The target is a Bet v I/Major latex protein domain-containing protein from Liliopsida.

Target sequence: MKGTLCHELEVGLPAGELWEVYGTLRLAQLVVELVPHVLQKVDIVEGDGGVGTVLHLTFPAGDGPQYYKEKYVKVDDENRVKEATVVEGGYLEIGFLSFLVRLEIIDKEEGVSSIIRSTIEYEVDEEHAGNASIVNTAAVAAIAEAVSGHLMKEKNSASN

Starting antibody Fv, with heavy (HC) and light (LC) chains each numbered sequentially: VH: QVQLVQSGAEVKKPGSSVKVSCKASGGIFSTDEHSWVRQAPGQGLEYLGWIIAHNSETKYNEKFKGRVTITADKSTSTAYMELSSLRSEDTAVYYCARGTVGMFGQYYALEYWGQGTMVTVSS VL: DVVMTQSPLSLPVTLGQPASISCRSSQSLKDVWGKNNLYWFQQRPGQSPRRLIYKASNRDSGVPDRFSGSGSGTDFTLKISRVEAEDVGVYYCMQALQDPYTFGQGTKLEIK

Predicted starting complex, target first:
Amino acid sequence: MKGTLCHELEVGLPAGELWEVYGTLRLAQLVVELVPHVLQKVDIVEGDGGVGTVLHLTFPAGDGPQYYKEKYVKVDDENRVKEATVVEGGYLEIGFLSFLVRLEIIDKEEGVSSIIRSTIEYEVDEEHAGNASIVNTAAVAAIAEAVSGHLMKEKNSASN
Amino acid sequence: QVQLVQSGAEVKKPGSSVKVSCKASGGIFSTDEHSWVRQAPGQGLEYLGWIIAHNSETKYNEKFKGRVTITADKSTSTAYMELSSLRSEDTAVYYCARGTVGMFGQYYALEYWGQGTMVTVSS
Amino acid sequence: DVVMTQSPLSLPVTLGQPASISCRSSQSLKDVWGKNNLYWFQQRPGQSPRRLIYKASNRDSGVPDRFSGSGSGTDFTLKISRVEAEDVGVYYCMQALQDPYTFGQGTKLEIK
């Protein structure tokens, strides 16, 4: 059983500025800093931020998994698209056959505003089809709001 | 500190509608679960439904089918509950309440409560 | 809808003595992560409900440690080790596993 969810946020920032965060390892570092209730720790297992990079993501103590590992399977700087798939733990422990996040930075008004698009694509085995109900966009939405807010504040401070 | 402040008491006639507001401060309004619960005089608690503001996802108790509408305004951090086709049995205190949604579908329901809004339906 | 049944519905207790409230659900409240989606609320006279316990056994911040929750699956208990005068009110259990969330009937705690 396959499924897809999507979240979009319009931001008054140029696409290039957003991509400097989303398209690199800086994103994971900022998420730990800005949204520690979503991601407690990130460790680089392999790679430098390109295709083949593997990250170990540690989640806050509580309900749910303690960690999962993700691997970058697409990093397209020209089109500003990054894709990561879960390769160990997390969703894979409860019957997911695949779980992929696609992050896109889309120009809306060139040099002025952009859209942050976060797409979740997954497949759950037939015996665990009910577990698809745990898939949601809360984390990707919180990340988009926190990162964009941070960059807007950082831009204003640098101008002064 | 999370705080929920509701609009004031209302007196309504049968067949009309009421819209109760709940202004939130603190926490993350857009990704939290904003719920509505009511309590008729001398009675227990009854759940109405919820909204998550960032995607406008809603869920309603089927008992109220078509009469309850829950909305949210992110710019003012305010959730709303509208109940239409009012009846005398809709006389109750209406509460907003707020919980959190975890990355892996965990729901931590109804942590913070508003002060309540008395809605009286009488001829 | 999941039916929540509380017992007793009226609970007179002598000050300083323990109290125990039972809550049963018509189906298991365990989620995919093995956690019980059961909550306990206290409503003092004239006040809004206050969450005491989340996910069956976790005490909220600021809730006295004389309150404890236990149980799993379909059977749950709220205990007060030593009842104080401020504990007077109505106690509700609630399930949040399946929409719509549903409450028990309430248990009115009174000092004898």

All structures and binding effects are computed rather than measured.

## Candidate 1

HC T31->Y is paired with LC W33->S. The threonine rests on target A142, and the tryptophan on target G64, P65, I94 and I134. Affinity is estimated to be far lower than that of the baseline, here the starting design. The complex cannot be modeled reliably, so contacts offer no explanation.

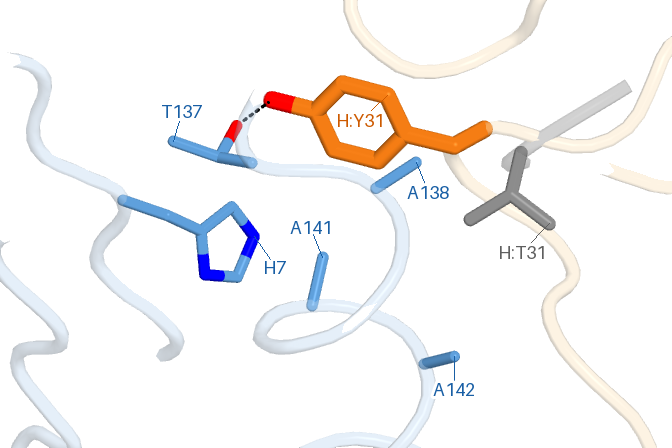
HC T31->Y near target T137, A141 and A142, with the old side chain gray, the new one orange and target residues blue. Each close-up shows one of several predicted models, with close polar atoms joined by dashes; the text counts only contacts that most of the models share.

## Candidate 2

LC V32->S replaces a valine lying against target I94 and N131. By the model's reckoning, this variant is a much weaker binder than the baseline. Serine hydrogen-bonds to N131, which probably cannot repay the lost nonpolar packing.

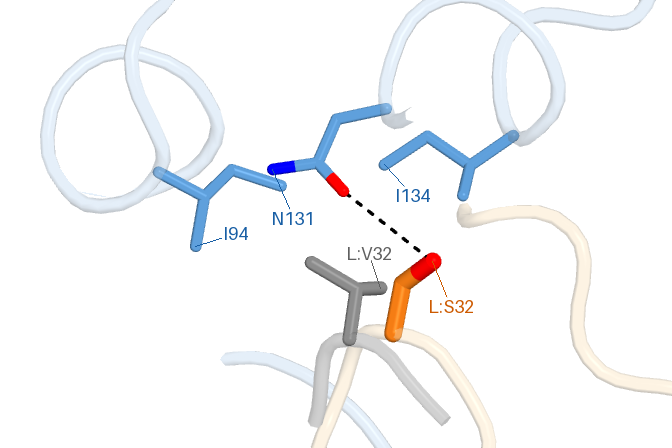
LC V32->S with target I94, N131 and I134.

## Candidate 3

HC I28->V shortens a side chain that grazes target H37. As modeled, the edit appears to impair binding. Valine finds no lasting contact, and HC Q106 loses its hydrogen bond to the target D63 backbone, so the cost may be partly indirect.

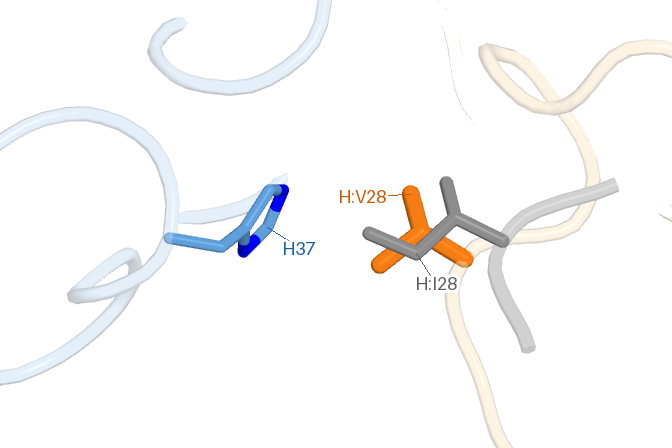
HC I28->V with target H37.

## Candidate 4

LC V32->N puts an amide where valine meets target I94 and N131. Estimated affinity falls far below the baseline's. Asparagine makes no stable contact, and HC contacts rearrange. Like serine, it may be too short and polar to cover this patch.

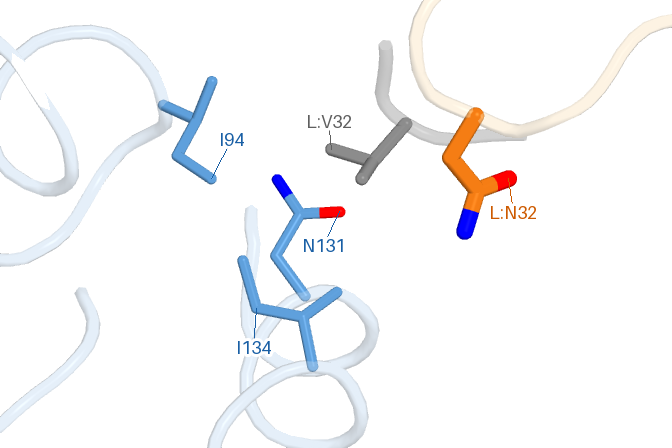
LC V32->N with target I94, N131 and I134.

## Candidate 5

HC M103->W enlarges a CDR-H3 residue that touches target F59, Y68 and A139. The model rates this variant a much stronger binder, and it becomes the baseline. Tryptophan packs against target V38, L39, L57, F59, Y68 and I143 and hydrogen-bonds to Y68. Its broad, rigid ring probably fills this hydrophobic pocket better than flexible methionine, outweighing hydrogen bonds lost at target N136 and T137.

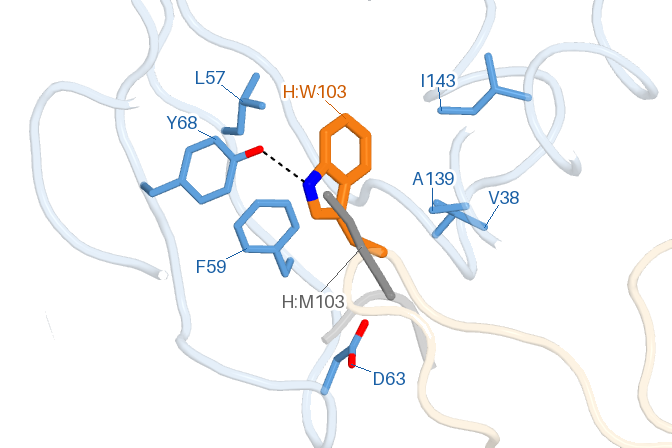
HC M103->W among target V38, L57, F59, Y68 and I143.

## Candidate 6

HC H54->T removes a CDR-H2 ring that now only brushes target H7, T137 and A141. In the model, this appears to weaken binding. Threonine keeps just a faint contact with H7, suggesting that it lacks the reach for this surface.

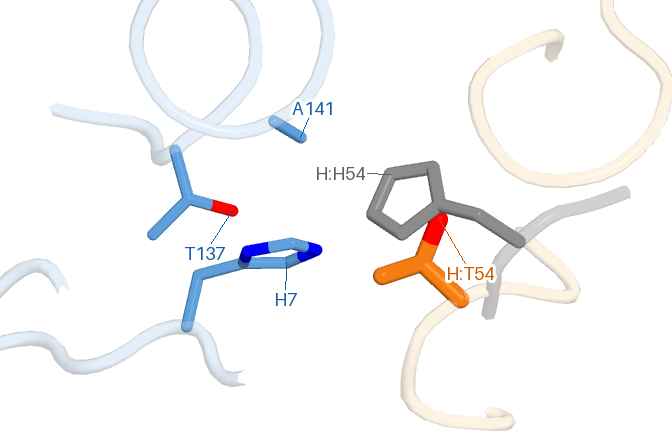
HC H54->T with target H7, T137 and A141.

## Candidate 7

HC F104->M replaces a ring seated against target F59, P65, Y68 and Y91. Affinity is estimated to be lower than the baseline's. Methionine touches the same residues, so the contacts alone do not explain the drop. A flat ring may fit these aromatic and proline neighbors more closely.

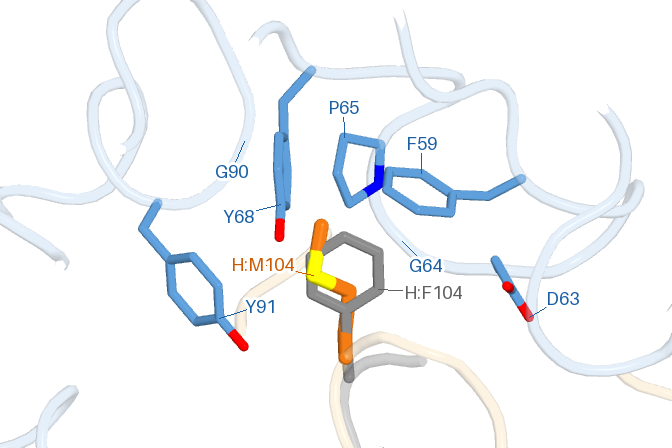
HC F104->M among target F59, P65, Y68 and Y91.

## Candidate 8

HC T100->I alters a residue resting on target H37. By the model's reckoning, the variant binds more weakly than the baseline. Isoleucine holds no steady contact, and the antibody shifts, parting HC W103 from target L57 and HC I28 from target A142. The added bulk may disturb how CDR-H3 sits.

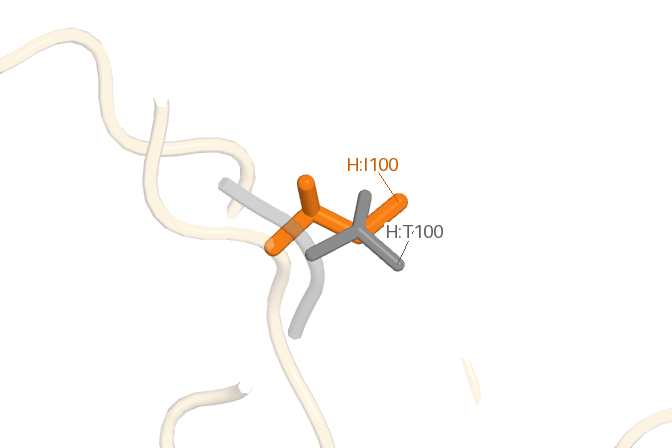
HC T100->I, with the old binder laid onto the new pose and no target residue close enough to draw.

## Candidate 9

HC Y108->K accompanies LC K55->Y. The original tyrosine contacts target G62 and D63 and hydrogen-bonds to the D63 backbone, while the original lysine touches G62. Together, the edits appear to leave modeled binding about unchanged, and neither is kept. HC K108 forms a salt bridge with D63, and LC Y55 skims the same loop. The charge pairing may offset the lost ring contacts.

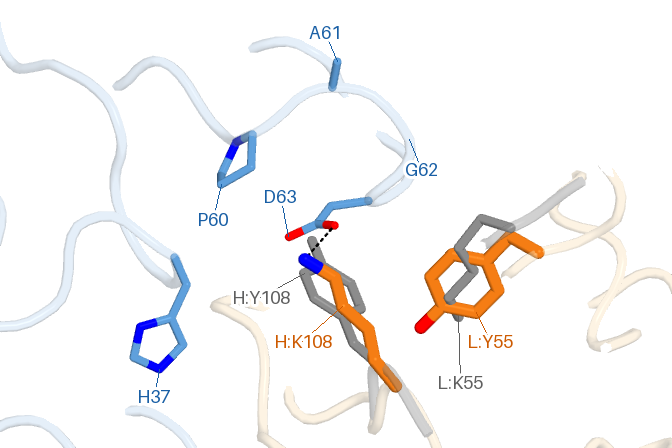
HC Y108->K and LC K55->Y near target P60, A61, G62 and D63.

## Candidate 10

LC K35->V replaces a lysine lying against target D63. Affinity is estimated to be higher than the baseline's, and the edit is carried forward. Valine only grazes target G62, D63 and G64, so no new contact explains the gain. A compact side chain may simply be easier to accommodate beside this loop.

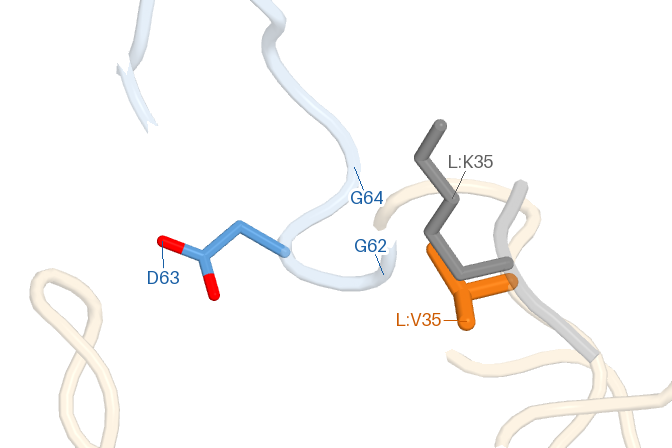
LC K35->V with target G62, D63 and G64.

## Candidate 11

HC W103->L comes with HC F104->W. The original tryptophan fills the hydrophobic pocket, and the phenylalanine meets target F59, D63, P65, Y68 and Y91. The model makes this variant a far weaker binder than the baseline. HC L103 does not reach target L39, L57 or I143, and neither new residue contacts Y68. An underfilled pocket is a plausible cause, though the larger neighboring ring may contribute.

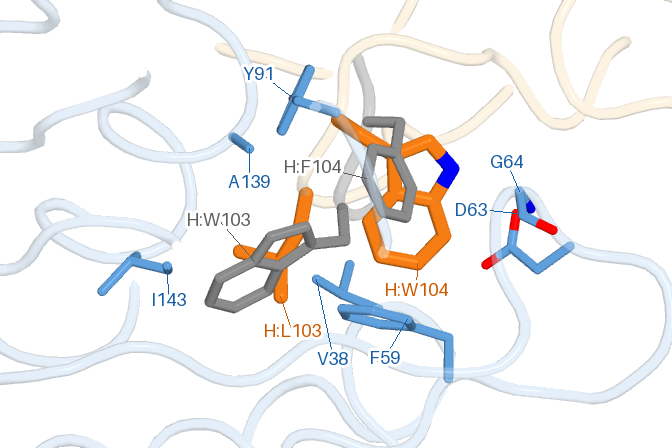
HC W103->L and HC F104->W near target V38, F59, Y91 and I143.

## Candidate 12

HC I28->N is combined with LC W33->S. The isoleucine now lies on target A142 and E145, and the tryptophan covers target P65, G90, Y91, I94 and I134. As modeled, the pair appears to impair binding severely. No reliable pose emerges. Candidate 1 shares LC W33->S and fares similarly, which suggests that the ring matters, although the edit is never tested alone.

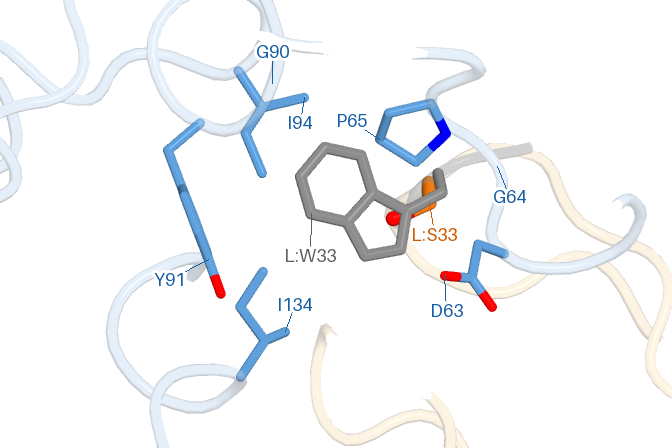
LC W33->S near target P65, Y91, I94 and I134, with the variant laid onto the earlier design's pose.

## Candidate 13

HC S30->R is paired with LC V32->T. The serine hydrogen-bonds to target E145, and the valine touches target I134. Estimated affinity is close to that of the baseline, which stays in place. Arginine forms a salt bridge with E145, and threonine, branched like valine, keeps the I134 contact. The edits may each be neutral or may cancel.

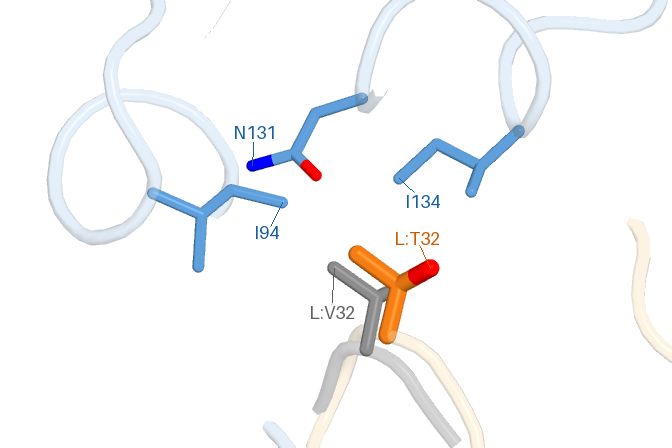
LC V32->T with target I94, N131 and I134.

## Candidate 14

HC A53->P and HC H54->Y change adjacent residues. The alanine has no stable target contact, and the histidine brushes target H7 and A141. By the model's reckoning, the variant is a stronger binder, and both edits enter the baseline. Tyrosine packs against target H7, T137, A138 and A141, hydrogen-bonding to T137 and the A138 backbone. Framework residue HC K74 also gains a salt bridge to target E145. Proline stays off the target but may stiffen the loop, so the gain cannot be assigned to either edit.

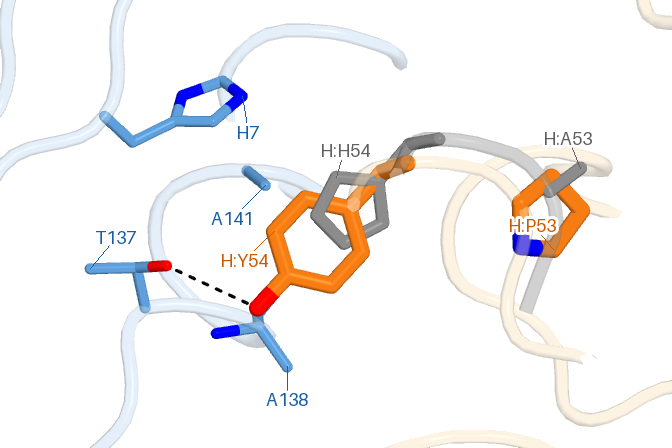
HC A53->P and HC H54->Y with target H7, T137, A138 and A141.

## Candidate 15

HC T31->M lengthens a residue sitting on target A141 and A142. In the model, the edit appears to impair binding. Methionine additionally reaches target A138 and E145, but HC Y54 loses its T137 packing and A138 hydrogen bond, and HC I28 leaves A142. The longer chain probably crowds its neighbors along this helix.

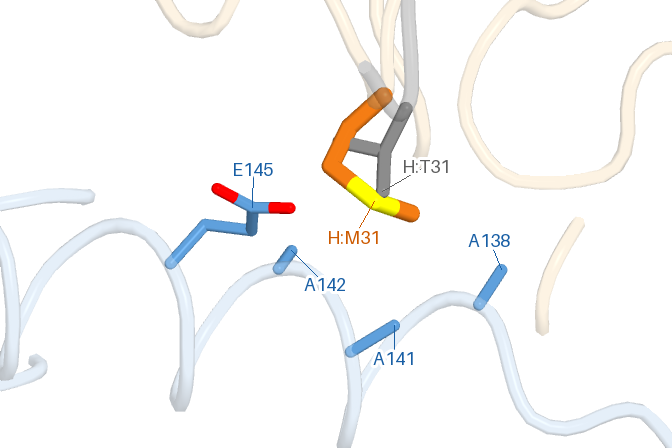
HC T31->M with target A138, A141, A142 and E145.

## Candidate 16

LC V32->Q replaces the valine against target I94, N131 and I134. Affinity is estimated to be near the baseline's, and the edit is not kept. Glutamine loses I94 but retains the other contacts and hydrogen-bonds to target S133. Its longer carbon chain may supply packing that serine and asparagine cannot, although those were tested on an earlier baseline.

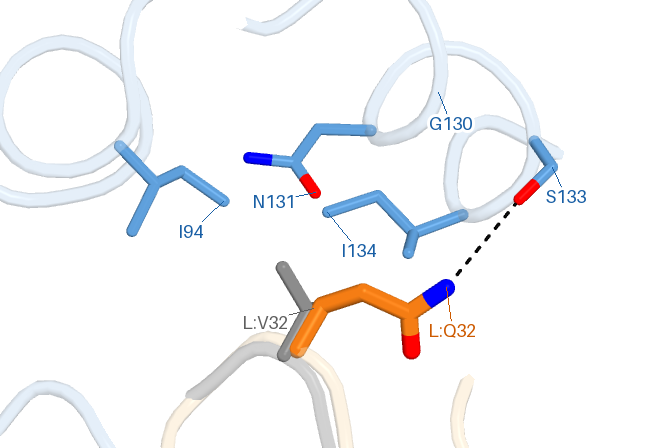
LC V32->Q with target I94, N131, S133 and I134.

## Candidate 17

HC W103->F accompanies HC Y108->N. The tryptophan occupies the hydrophobic pocket, and the tyrosine packs and hydrogen-bonds along target G62 and D63. The model rates this variant about as good a binder as the baseline, which is retained. Phenylalanine keeps target V38, L57, F59 and Y68, while asparagine only grazes D63. A smaller aromatic ring may therefore suffice in the pocket, though the pairing obscures each edit's effect.

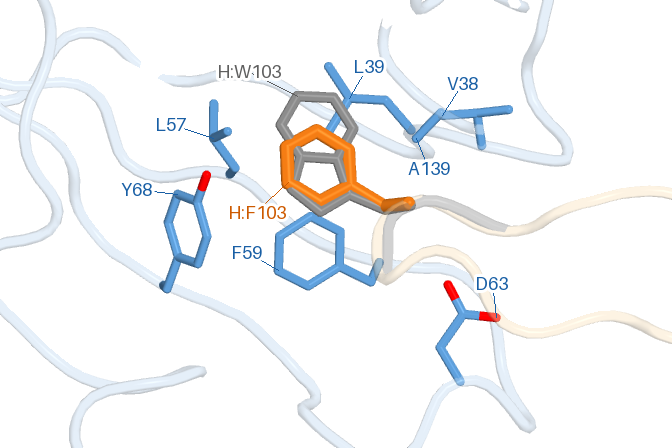
HC W103->F among target V38, L39, L57, F59 and Y68.

## What the predictions favor

The best design is candidate 14, which carries HC A53->P, HC H54->Y, HC M103->W and LC K35->V. It is predicted to bind far more strongly than the start, with a confidently modeled interface.

Final sequence: VH: QVQLVQSGAEVKKPGSSVKVSCKASGGIFSTDEHSWVRQAPGQGLEYLGWIIPYNSETKYNEKFKGRVTITADKSTSTAYMELSSLRSEDTAVYYCARGTVGWFGQYYALEYWGQGTMVTVSS VL: DVVMTQSPLSLPVTLGQPASISCRSSQSLKDVWGVNNLYWFQQRPGQSPRRLIYKASNRDSGVPDRFSGSGSGTDFTLKISRVEAEDVGVYYCMQALQDPYTFGQGTKLEIK

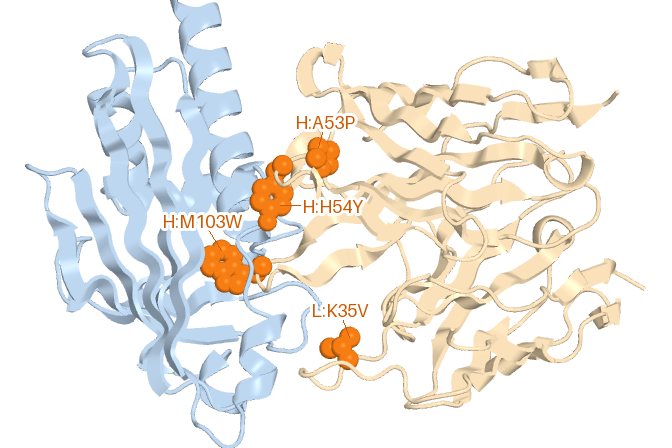
The final complex, with the target pale blue, the binder pale orange and side chains that differ from the start as orange spheres.

The predictions favor an aromatic core. HC 103 suits tryptophan, or possibly phenylalanine, in the pocket around target V38, L57, F59 and Y68. HC F104 lies against target P65 and Y91, and LC W33 extends the coverage to target I94 and I134. Beside it, LC 32 needs a side chain that preserves packing, such as valine or glutamine.

Along the target helix bearing A138 to E145, the favored set is HC Y54 together with HC P53, isoleucine at HC 28, compact threonine at HC 31 and a polar partner for E145 at HC 30. Near the target G62–G64 loop, valine is preferred to lysine at LC 35, while HC 108 appears tolerant in paired edits.

The predictions disfavor removing the core's aromatic rings, placing serine or asparagine at LC 32, shortening HC 28 or HC 54, and adding bulk at HC 31 or HC 100, where a larger side chain can cost its neighbors their contacts.